Designing an antibody Fv against a DUF4926 domain-containing protein

A phenylalanine near the N-terminus of the target, a DUF4926 domain-containing protein, lies where both antibody chains meet it. The rest of the site is mostly strands. All structures and binding changes here come from a computational model, not from observation.

Target: MKYQLFEEVVLRKDFHEKRLKKGDVATIVDYHPVPSGESGYSLEVFNALGETVTIIVLPESAIEPLTGDEIFTVRSLAVA

Starting Fv: VH: EVQLQESGPSLVKPSQTLSLTCSVTGVSITNVDANWIRKFPGNKFEYMGYIDIYENTYYNPSLKSRISFTRDTSKNQFYLKLNSVTTEDTATYYCAIAALAIWGAGTTVTVSS VL: DVVMTQSPVSLPVSLGDQASISCRSSQSLLDSNGNNQLHWFLQKPGQSPKLLIYKASNLFSGVPDRFSGSGSGTDFTFKISRVEAEDLGVYFCFQPLQLPYTFGGGTKLEIK

Backbone model:
């Protein structure tokens, strides 16, 4: 598996129906290998207080590592 | 907020089948693997196994094929069945998700005549 | 099965003391990526277990920094820098490297 359990990763694109955006940080909590396709991960998203917002499944290509060129910021979930 | 709640009988007679339900709120079970763990009297935990998002299962060999896990995505519930119980199956049973970061409250089952 | 051995079984403390708990595994918990697959849980009376430390030394989300973990391979240590009343309960080490996953026998942290 390319990403390890409890590793933090970044979303590569928006997921509007889930109210998630490119750049959101998520934590790997499950791995879903696929014999003849792209493997997936269960991703836990936390709010600023460390509470779980959601858990979603995304393919490996929809996430990327954090880099040293990035600074954490906050965004509001209040507007859908 | 994600919550898990186990439910089922608190008392089961030897040789019967124990059936437990894990009810999940705050997340769809289509997105998570489920783990079942039990704690015996005396603080001894046993990992019982898992059911993944494809419904593939792992069962601890110690349970000698007495155990099965299923789920119902329309009810957002996971299920455990343990056949042919003995007093040694007396324990508190937990479901857990997110690589054991989120646990249910646990349900205590006593196996007694 | 990987055997997980904790010591001590009971650890009486006064509030504000340091606490240290040992966990040893019968096999190395170092995975092929260089991670030590060893977690620490706390179970308070009447509650479910809570994850405190993952991969030997990483604080889980929302866990106070007075908790820490260290160690590698087969020998691991959990520490509380200053024990508070809310820290009382039973601590368990856990390995998720090899199925079936296994827990230590627990260490009860209690007031003298």
């Amino acid at each position: 598996m390319k990403y390890q359990l409890f590793e933090e990763v970044v979303l590569r694109k928006d997921f509007h129906e889930k109210r998630l955006k490119k750049g959101d940080v998520a934590t790997i909590v499950d791995y879903h290998p696929v014999p003849s396709g792209e493997s997936g991960y269960s991703l836990e998203v936390f709010n600023a207080l460390g509470e779980t917002v959601t858990i979603i499944v995304l393919p490996e290509s929809a996430i990327e590592p954090l880099t040293g060129d990035e600074i954490f910021t906050v965004r509001s979930l209040a507007v859908a | 907020e994600v919550q898990l709640q186990e439910s089922g009988p608190s008392l089961v007679k030897p040789s019967q089948t124990l059936s437990l339900t894990c009810s999940v709120t705050g997340v769809s079970i289509t997105n998570v693997d489920a783990n079942w763990i039990r704690k015996f009297p005396g603080n001894k935990f046993e990992y019982m196994g898992y059911i993944d998002i494809y419904e593939n299962t792992y069962y601890n060999p110690s349970l000698k094929s007495r155990i099965s896990f299923t789920r119902d995505t329309s009810k957002n519930q996971f299920y455990l069945k343990l056949n042919s119980v003995t007093t040694e199956d007396t324990a508190t049973y937990y479901c857990a998700i997110a690589a054991l970061a989120i646990w249910g409250a646990g349900t205590t089952v006593t196996v007694s005549s | 099965d990987v055997v997980m051995t904790q010591s001590p079984v009971s650890l009486p403390v006064s509030l504000g003391d340091q606490a240290s708990i040992s966990c040893r595994s019968s096999q190395s918990l170092l995975d092929s990526n260089g991670n030590n697959q060893l977690h620490w849980f706390l179970q308070k009376p009447g509650q479910s277990p809570k994850l405190l430390i993952y991969k030997a030394s990483n604080l889980f989300s929302g866990v106070p920094d007075r908790f820490s973990g260290s160690g590698s391979g087969t020998d691991f240590t959990f520490k509380i820098s200053r024990v508070e009343a809310e820290d009382l309960g039973v601590y368990f080490c856990f390995q998720p490297l090899q199925l079936p996953y296994t827990f230590g026998g627990g260490t009860k942290l209690e007031i003298k």

Numbering runs sequentially along each chain, and antibody residues are marked heavy or light. That phenylalanine, target Phe6, touches heavy Ala99 and light His39, Leu51, Tyr54 and Phe60, while CDR-H1 lies against target Asp30 and Ile55. Each variant is compared with the template, the best design so far.

Heavy Asn56 to Ser leaves predicted affinity about level. Neither side chain at this CDR-H2 position keeps in touch with the target, and the template stays.

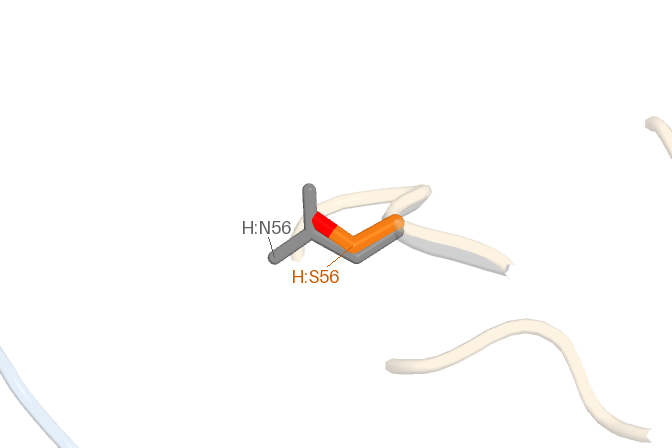
Heavy Asn56 to Ser, with no target residue near enough to draw; close-ups show old side chains in gray, new ones in orange and target residues in blue. Dashes in these pictures mark polar contacts in a single prediction; the text goes by what most predictions agree on, which may be fewer bonds.

Heavy Val32 to Arg brings a large predicted loss. The CDR-H1 valine rests against target Ile55, and with arginine the model cannot place the antibody reliably. A long, charged side chain probably fits this nonpolar spot poorly.

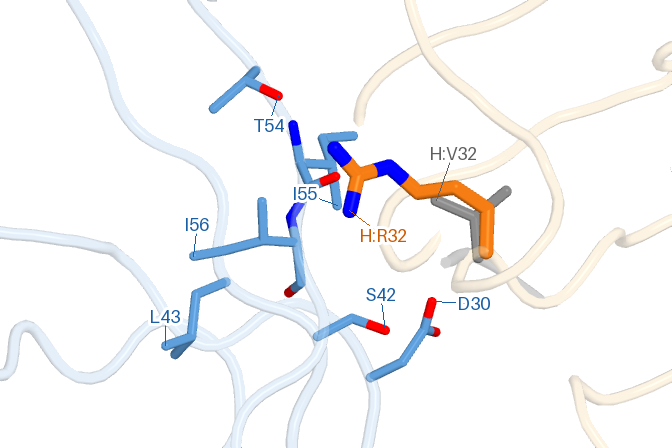
Heavy Val32 to Arg, overlaid on the template's pose, with target Asp30, Ser42 and Ile55.

Heavy Asp33 to Ser with heavy Ile53 to Tyr comes out behind in the prediction. Asp33 makes a backbone hydrogen bond to target Asp30 despite their like charges, and Ile53, in CDR-H2, lies against target His32 and Val57. Serine should relieve the repulsion, but the variant's pose is uncertain, and neither substitution can be blamed alone.

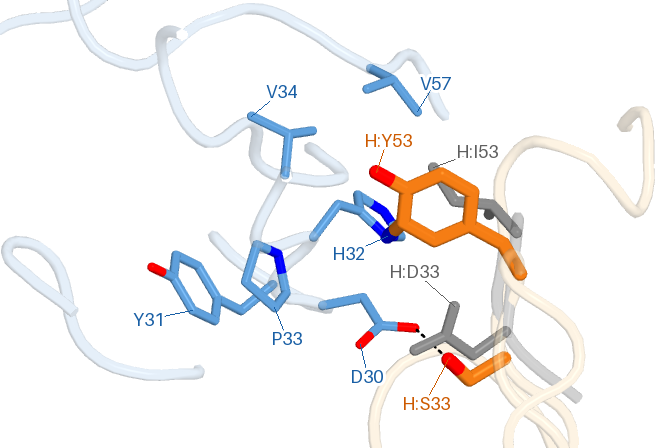
Heavy Asp33 to Ser and Ile53 to Tyr, with target Asp30, His32 and Val57.

Light Ser61 to Ala scores about the same as the template. Both small side chains touch target Phe46 from CDR-L2, so the hydroxyl seems dispensable.

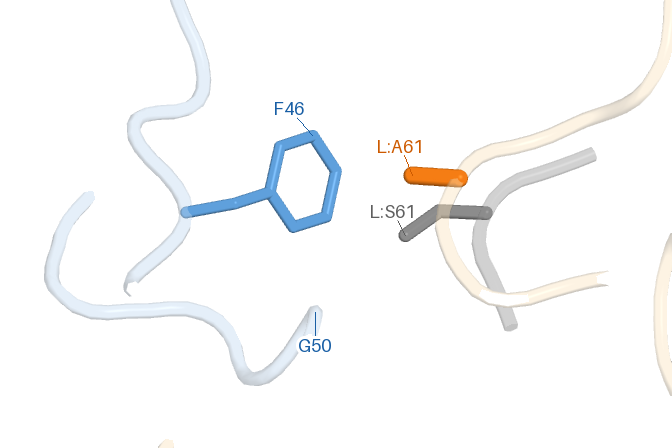
Light Ser61 to Ala, with target Phe46 and Gly50.

Heavy Ile102 to Pro with light Tyr54 to Phe is predicted to impair binding. Ile102 only grazes the target, while the framework tyrosine sits against target Phe6. No dependable pose emerges. Proline may distort CDR-H3, or the lost hydroxyl may matter.

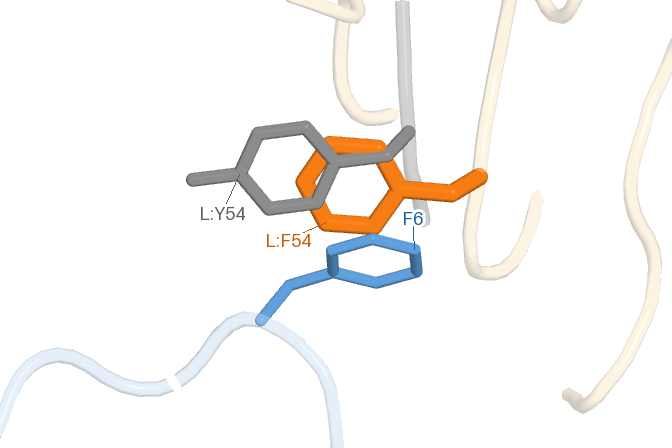
Light Tyr54 to Phe, with target Phe6.

Heavy Ile102 to Leu with light Phe60 to Tyr makes little predicted difference. Leucine reaches target Thr52, and the new tyrosine trades target Phe6 for contact with Phe46 and a hydrogen bond to Glu44. Heavy Tyr54 gains a hydrogen bond to the backbone of target Pro33, but heavy Ala99 loses its backbone bond to target Val29. These changes may cancel.

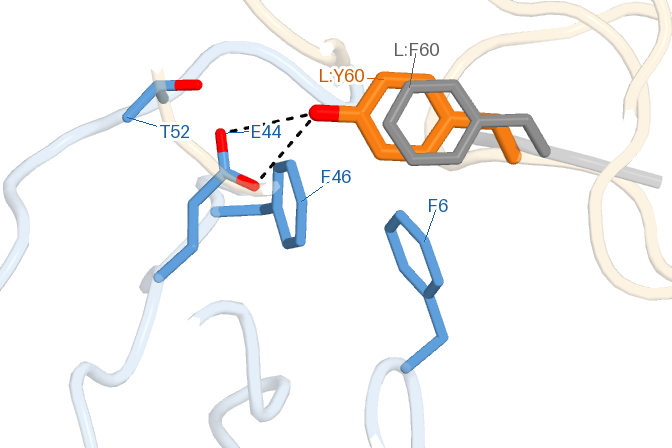
Light Phe60 to Tyr, with target Phe6, Glu44, Phe46 and Thr52.

Heavy Ala101 to Arg comes out ahead in the prediction and becomes the template. The CDR-H3 alanine scarcely reaches target Phe6. Arginine lies against target Phe6 and Phe46, forms a salt bridge with Glu44 and hydrogen-bonds to Thr52. Its long stem and flat, charged tip plausibly suit a patch where aromatic rings flank an acid. Elsewhere, heavy Ala99 picks up target Leu5, and light Asn33 stops packing against target Gln4.

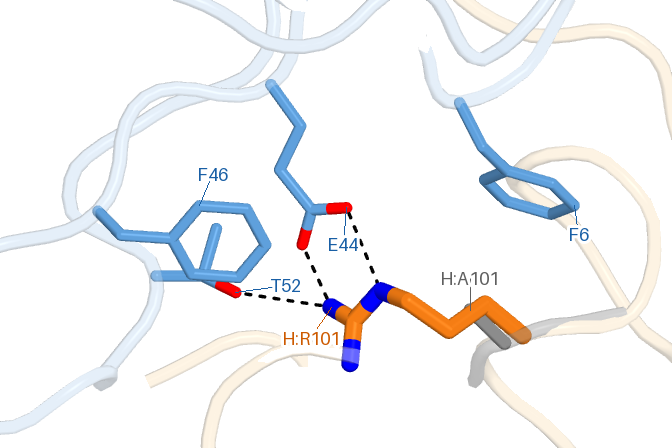
Heavy Ala101 to Arg, with target Phe6, Glu44, Phe46 and Thr52.

Heavy Asn31 to Trp with heavy Val32 to Lys scores far below the template. Asn31 hydrogen-bonds through its backbone to target Ser42 and through its side chain to the backbone of target Ile55, and it touches Ile56 and Val57. The variant has no reliable pose. Lysine echoes the earlier arginine at heavy position 32, though the bulky tryptophan could also be responsible.

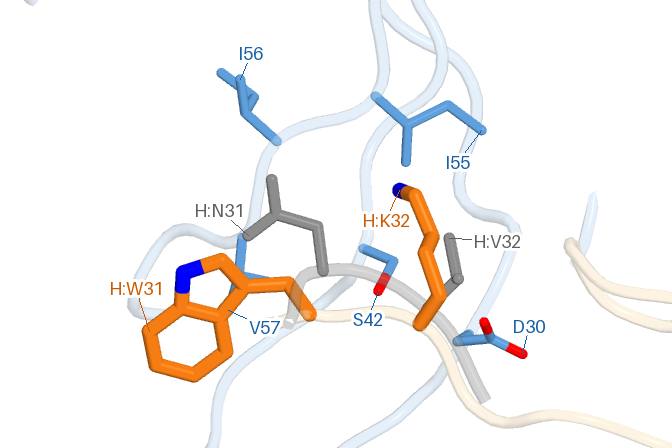
Heavy Asn31 to Trp and Val32 to Lys, overlaid on the template's pose, with target Ser42, Ile55, Ile56 and Val57.

With heavy Ile53 to Pro and heavy Arg101 to Lys, predicted affinity decreases sharply. The model finds no convincing placement, so new contacts cannot be read. Lysine keeps the charge but lacks arginine's broad hydrogen-bonding tip, and proline could bend CDR-H2 away from target His32 and Val57. Either might explain the result.

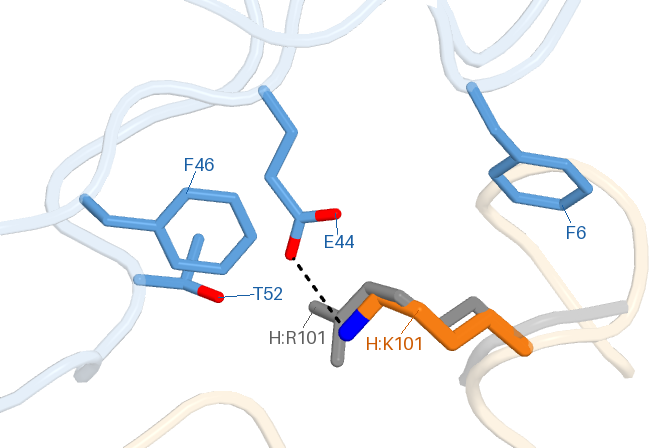
Heavy Arg101 to Lys, with target Phe6, Glu44, Phe46 and Thr52.

Heavy Tyr54 to Phe yields neither a predicted gain nor a loss. Either ring rests on target His32, so this CDR-H2 hydroxyl appears to add little.

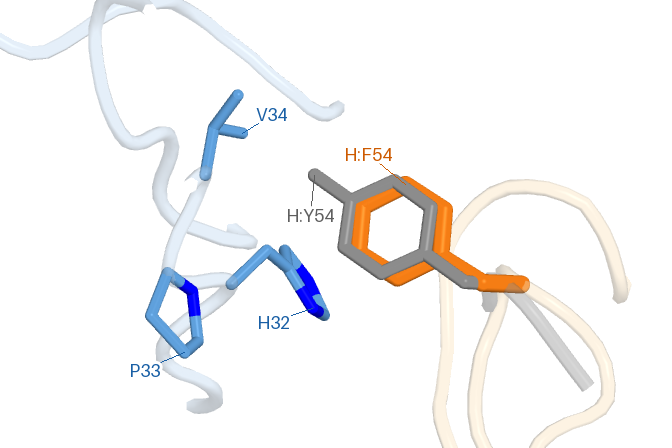
Heavy Tyr54 to Phe, with target His32, Pro33 and Val34.

Light Lys55 to Arg with light Phe60 to Met is predicted to improve binding, and both CDR-L2 substitutions enter the template. Lys55, which bonded to the backbone of target Leu5 at the start, only brushes Gln4 and Leu5 once heavy Arg101 is present. Arginine restores that hydrogen bond, while flexible methionine keeps the contact with target Phe6. The restored bond is a plausible cause, but neither substitution is tested alone.

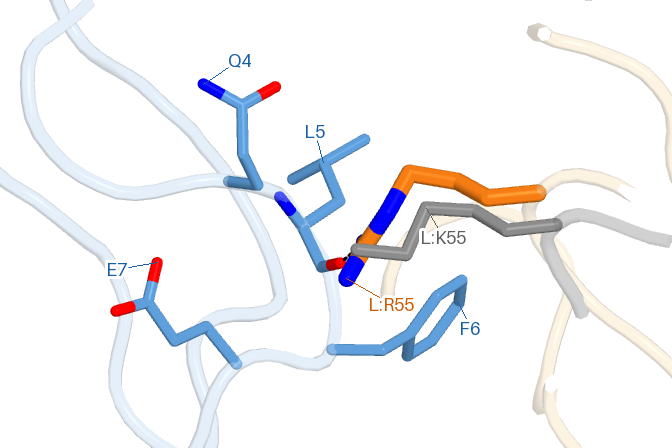
Light Lys55 to Arg, with target Gln4, Leu5, Phe6 and Glu7.

Heavy Val27 to Ile with heavy Ala99 to Arg falls far behind in the prediction. Isoleucine keeps target Ile55 and adds Thr54. The new arginine forms a salt bridge with target Asp30, and light Arg55 gains one with target Glu7. However, heavy position 99 loses its backbone bond to target Val29, heavy Asp33 loses its bond and packing with Asp30, and heavy Glu1 approaches the like-charged target Glu51. The salt bridges seem a poor exchange for the close backbone fit.

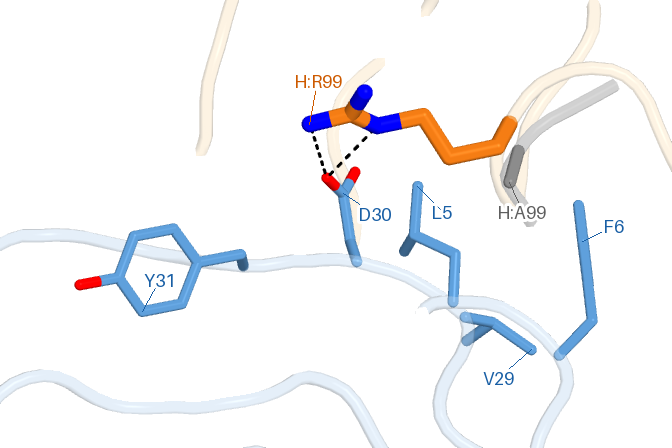
Heavy Ala99 to Arg, with target Leu5, Phe6, Val29 and Asp30.

Heavy Val27 to Met gives a predicted loss. Both CDR-H1 side chains touch target Ile55, and light Arg55 even adds contact with target Gln4, so the contacts do not explain the drop.

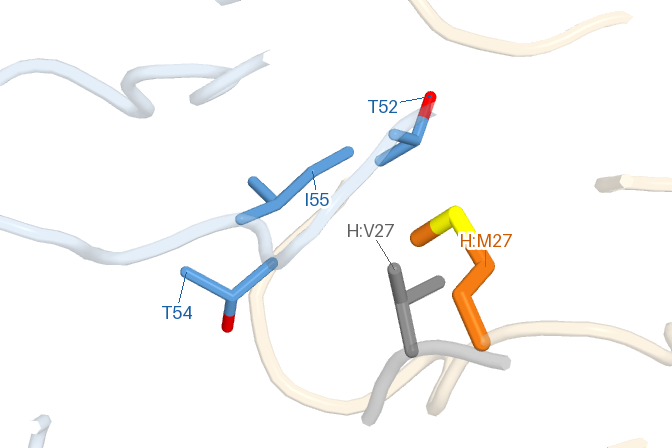
Heavy Val27 to Met, with target Thr52, Thr54 and Ile55.

Heavy Asn31 to Asp with heavy Ile53 to Tyr scores below the template. Aspartate keeps target Ser42 and Val57 and gains a salt bridge with Lys18, but gives up packing on Ile55 and Ile56. The hydrogen bond to the Ile55 backbone goes too, as expected when an amide donor becomes a carboxylate. The new tyrosine keeps target His32 and Val57, and heavy Tyr54 gains bonds to the backbone of target His32 and Pro33. Losing Ile55 may be the cost, though the earlier variant with heavy Tyr53 also falls behind.

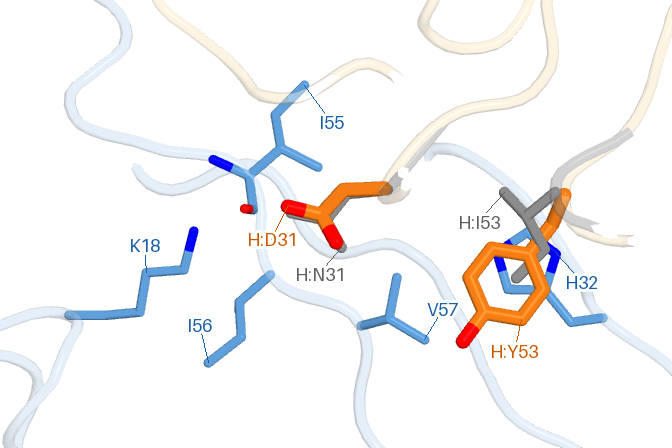
Heavy Asn31 to Asp and Ile53 to Tyr, with target Lys18, His32, Ile55 and Val57.

For heavy Tyr54 to Thr, predicted affinity is essentially unchanged. Threonine lets go of target His32, which suggests that even the ring contributes little.

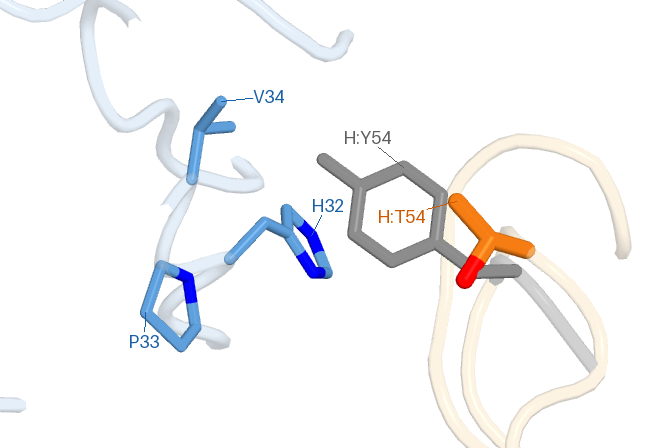
Heavy Tyr54 to Thr, with target His32, Pro33 and Val34.

Heavy Asp33 to Pro is predicted to impair binding. Proline removes the like-charge pairing and touches target Asp30 and His32, but the backbone hydrogen bond to Asp30 disappears. Proline has no backbone NH to donate, and that bond may be worth more than the relief from repulsion.

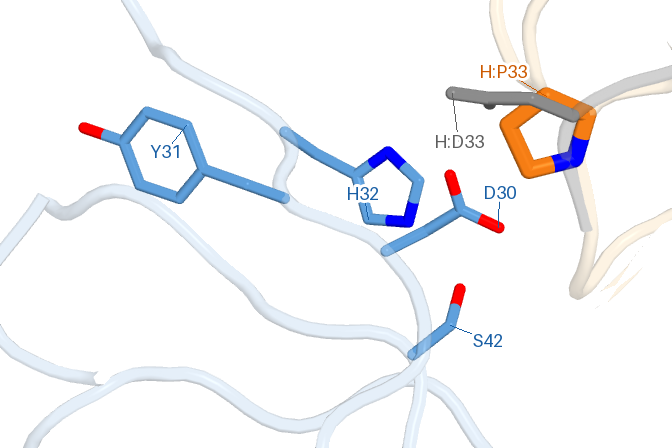
Heavy Asp33 to Pro, with target Asp30, Tyr31, His32 and Ser42.

The best design carries heavy Ala101 to Arg, light Lys55 to Arg and light Phe60 to Met. It comes out far ahead of the start in the prediction, with moderate confidence in the modelled interface.

Final Fv: VH: EVQLQESGPSLVKPSQTLSLTCSVTGVSITNVDANWIRKFPGNKFEYMGYIDIYENTYYNPSLKSRISFTRDTSKNQFYLKLNSVTTEDTATYYCAIAALRIWGAGTTVTVSS VL: DVVMTQSPVSLPVSLGDQASISCRSSQSLLDSNGNNQLHWFLQKPGQSPKLLIYRASNLMSGVPDRFSGSGSGTDFTFKISRVEAEDLGVYFCFQPLQLPYTFGGGTKLEIK

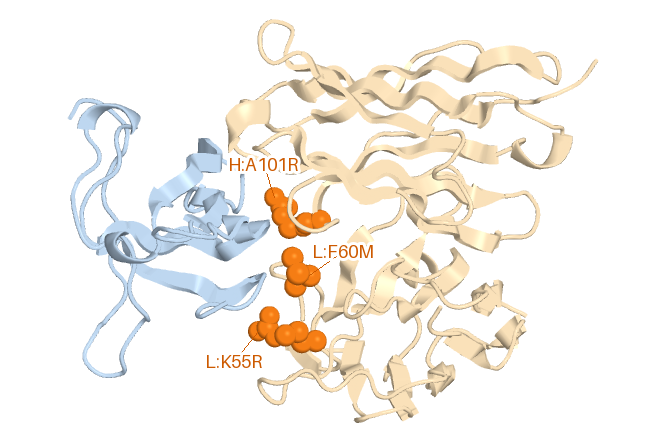
The final complex, with the target in pale blue, the antibody in pale orange and the substituted side chains as orange spheres.

The predictions favor arginine at heavy 101, spanning target Phe6, Phe46, Glu44 and Thr52. They favor nonpolar packing around target Phe6, supplied by heavy Ala99 and light Leu51, Tyr54 and Met60, with the methionine accompanied by light Arg55 bonding to the target Leu5 backbone. Along the strands, they favor compact valines at heavy 27 and 32 and asparagine at heavy 31 against target Ile55, isoleucine at heavy 53, and intact backbone bonds from heavy Ala99 and Asp33 to target Val29 and Asp30. Heavy 54 and 56 and light 61 tolerate the substitutions tried. The predictions argue against long cationic side chains at heavy 32, prolines in these heavy-chain loops, and salt bridges gained at the expense of hydrogen bonds to the backbone.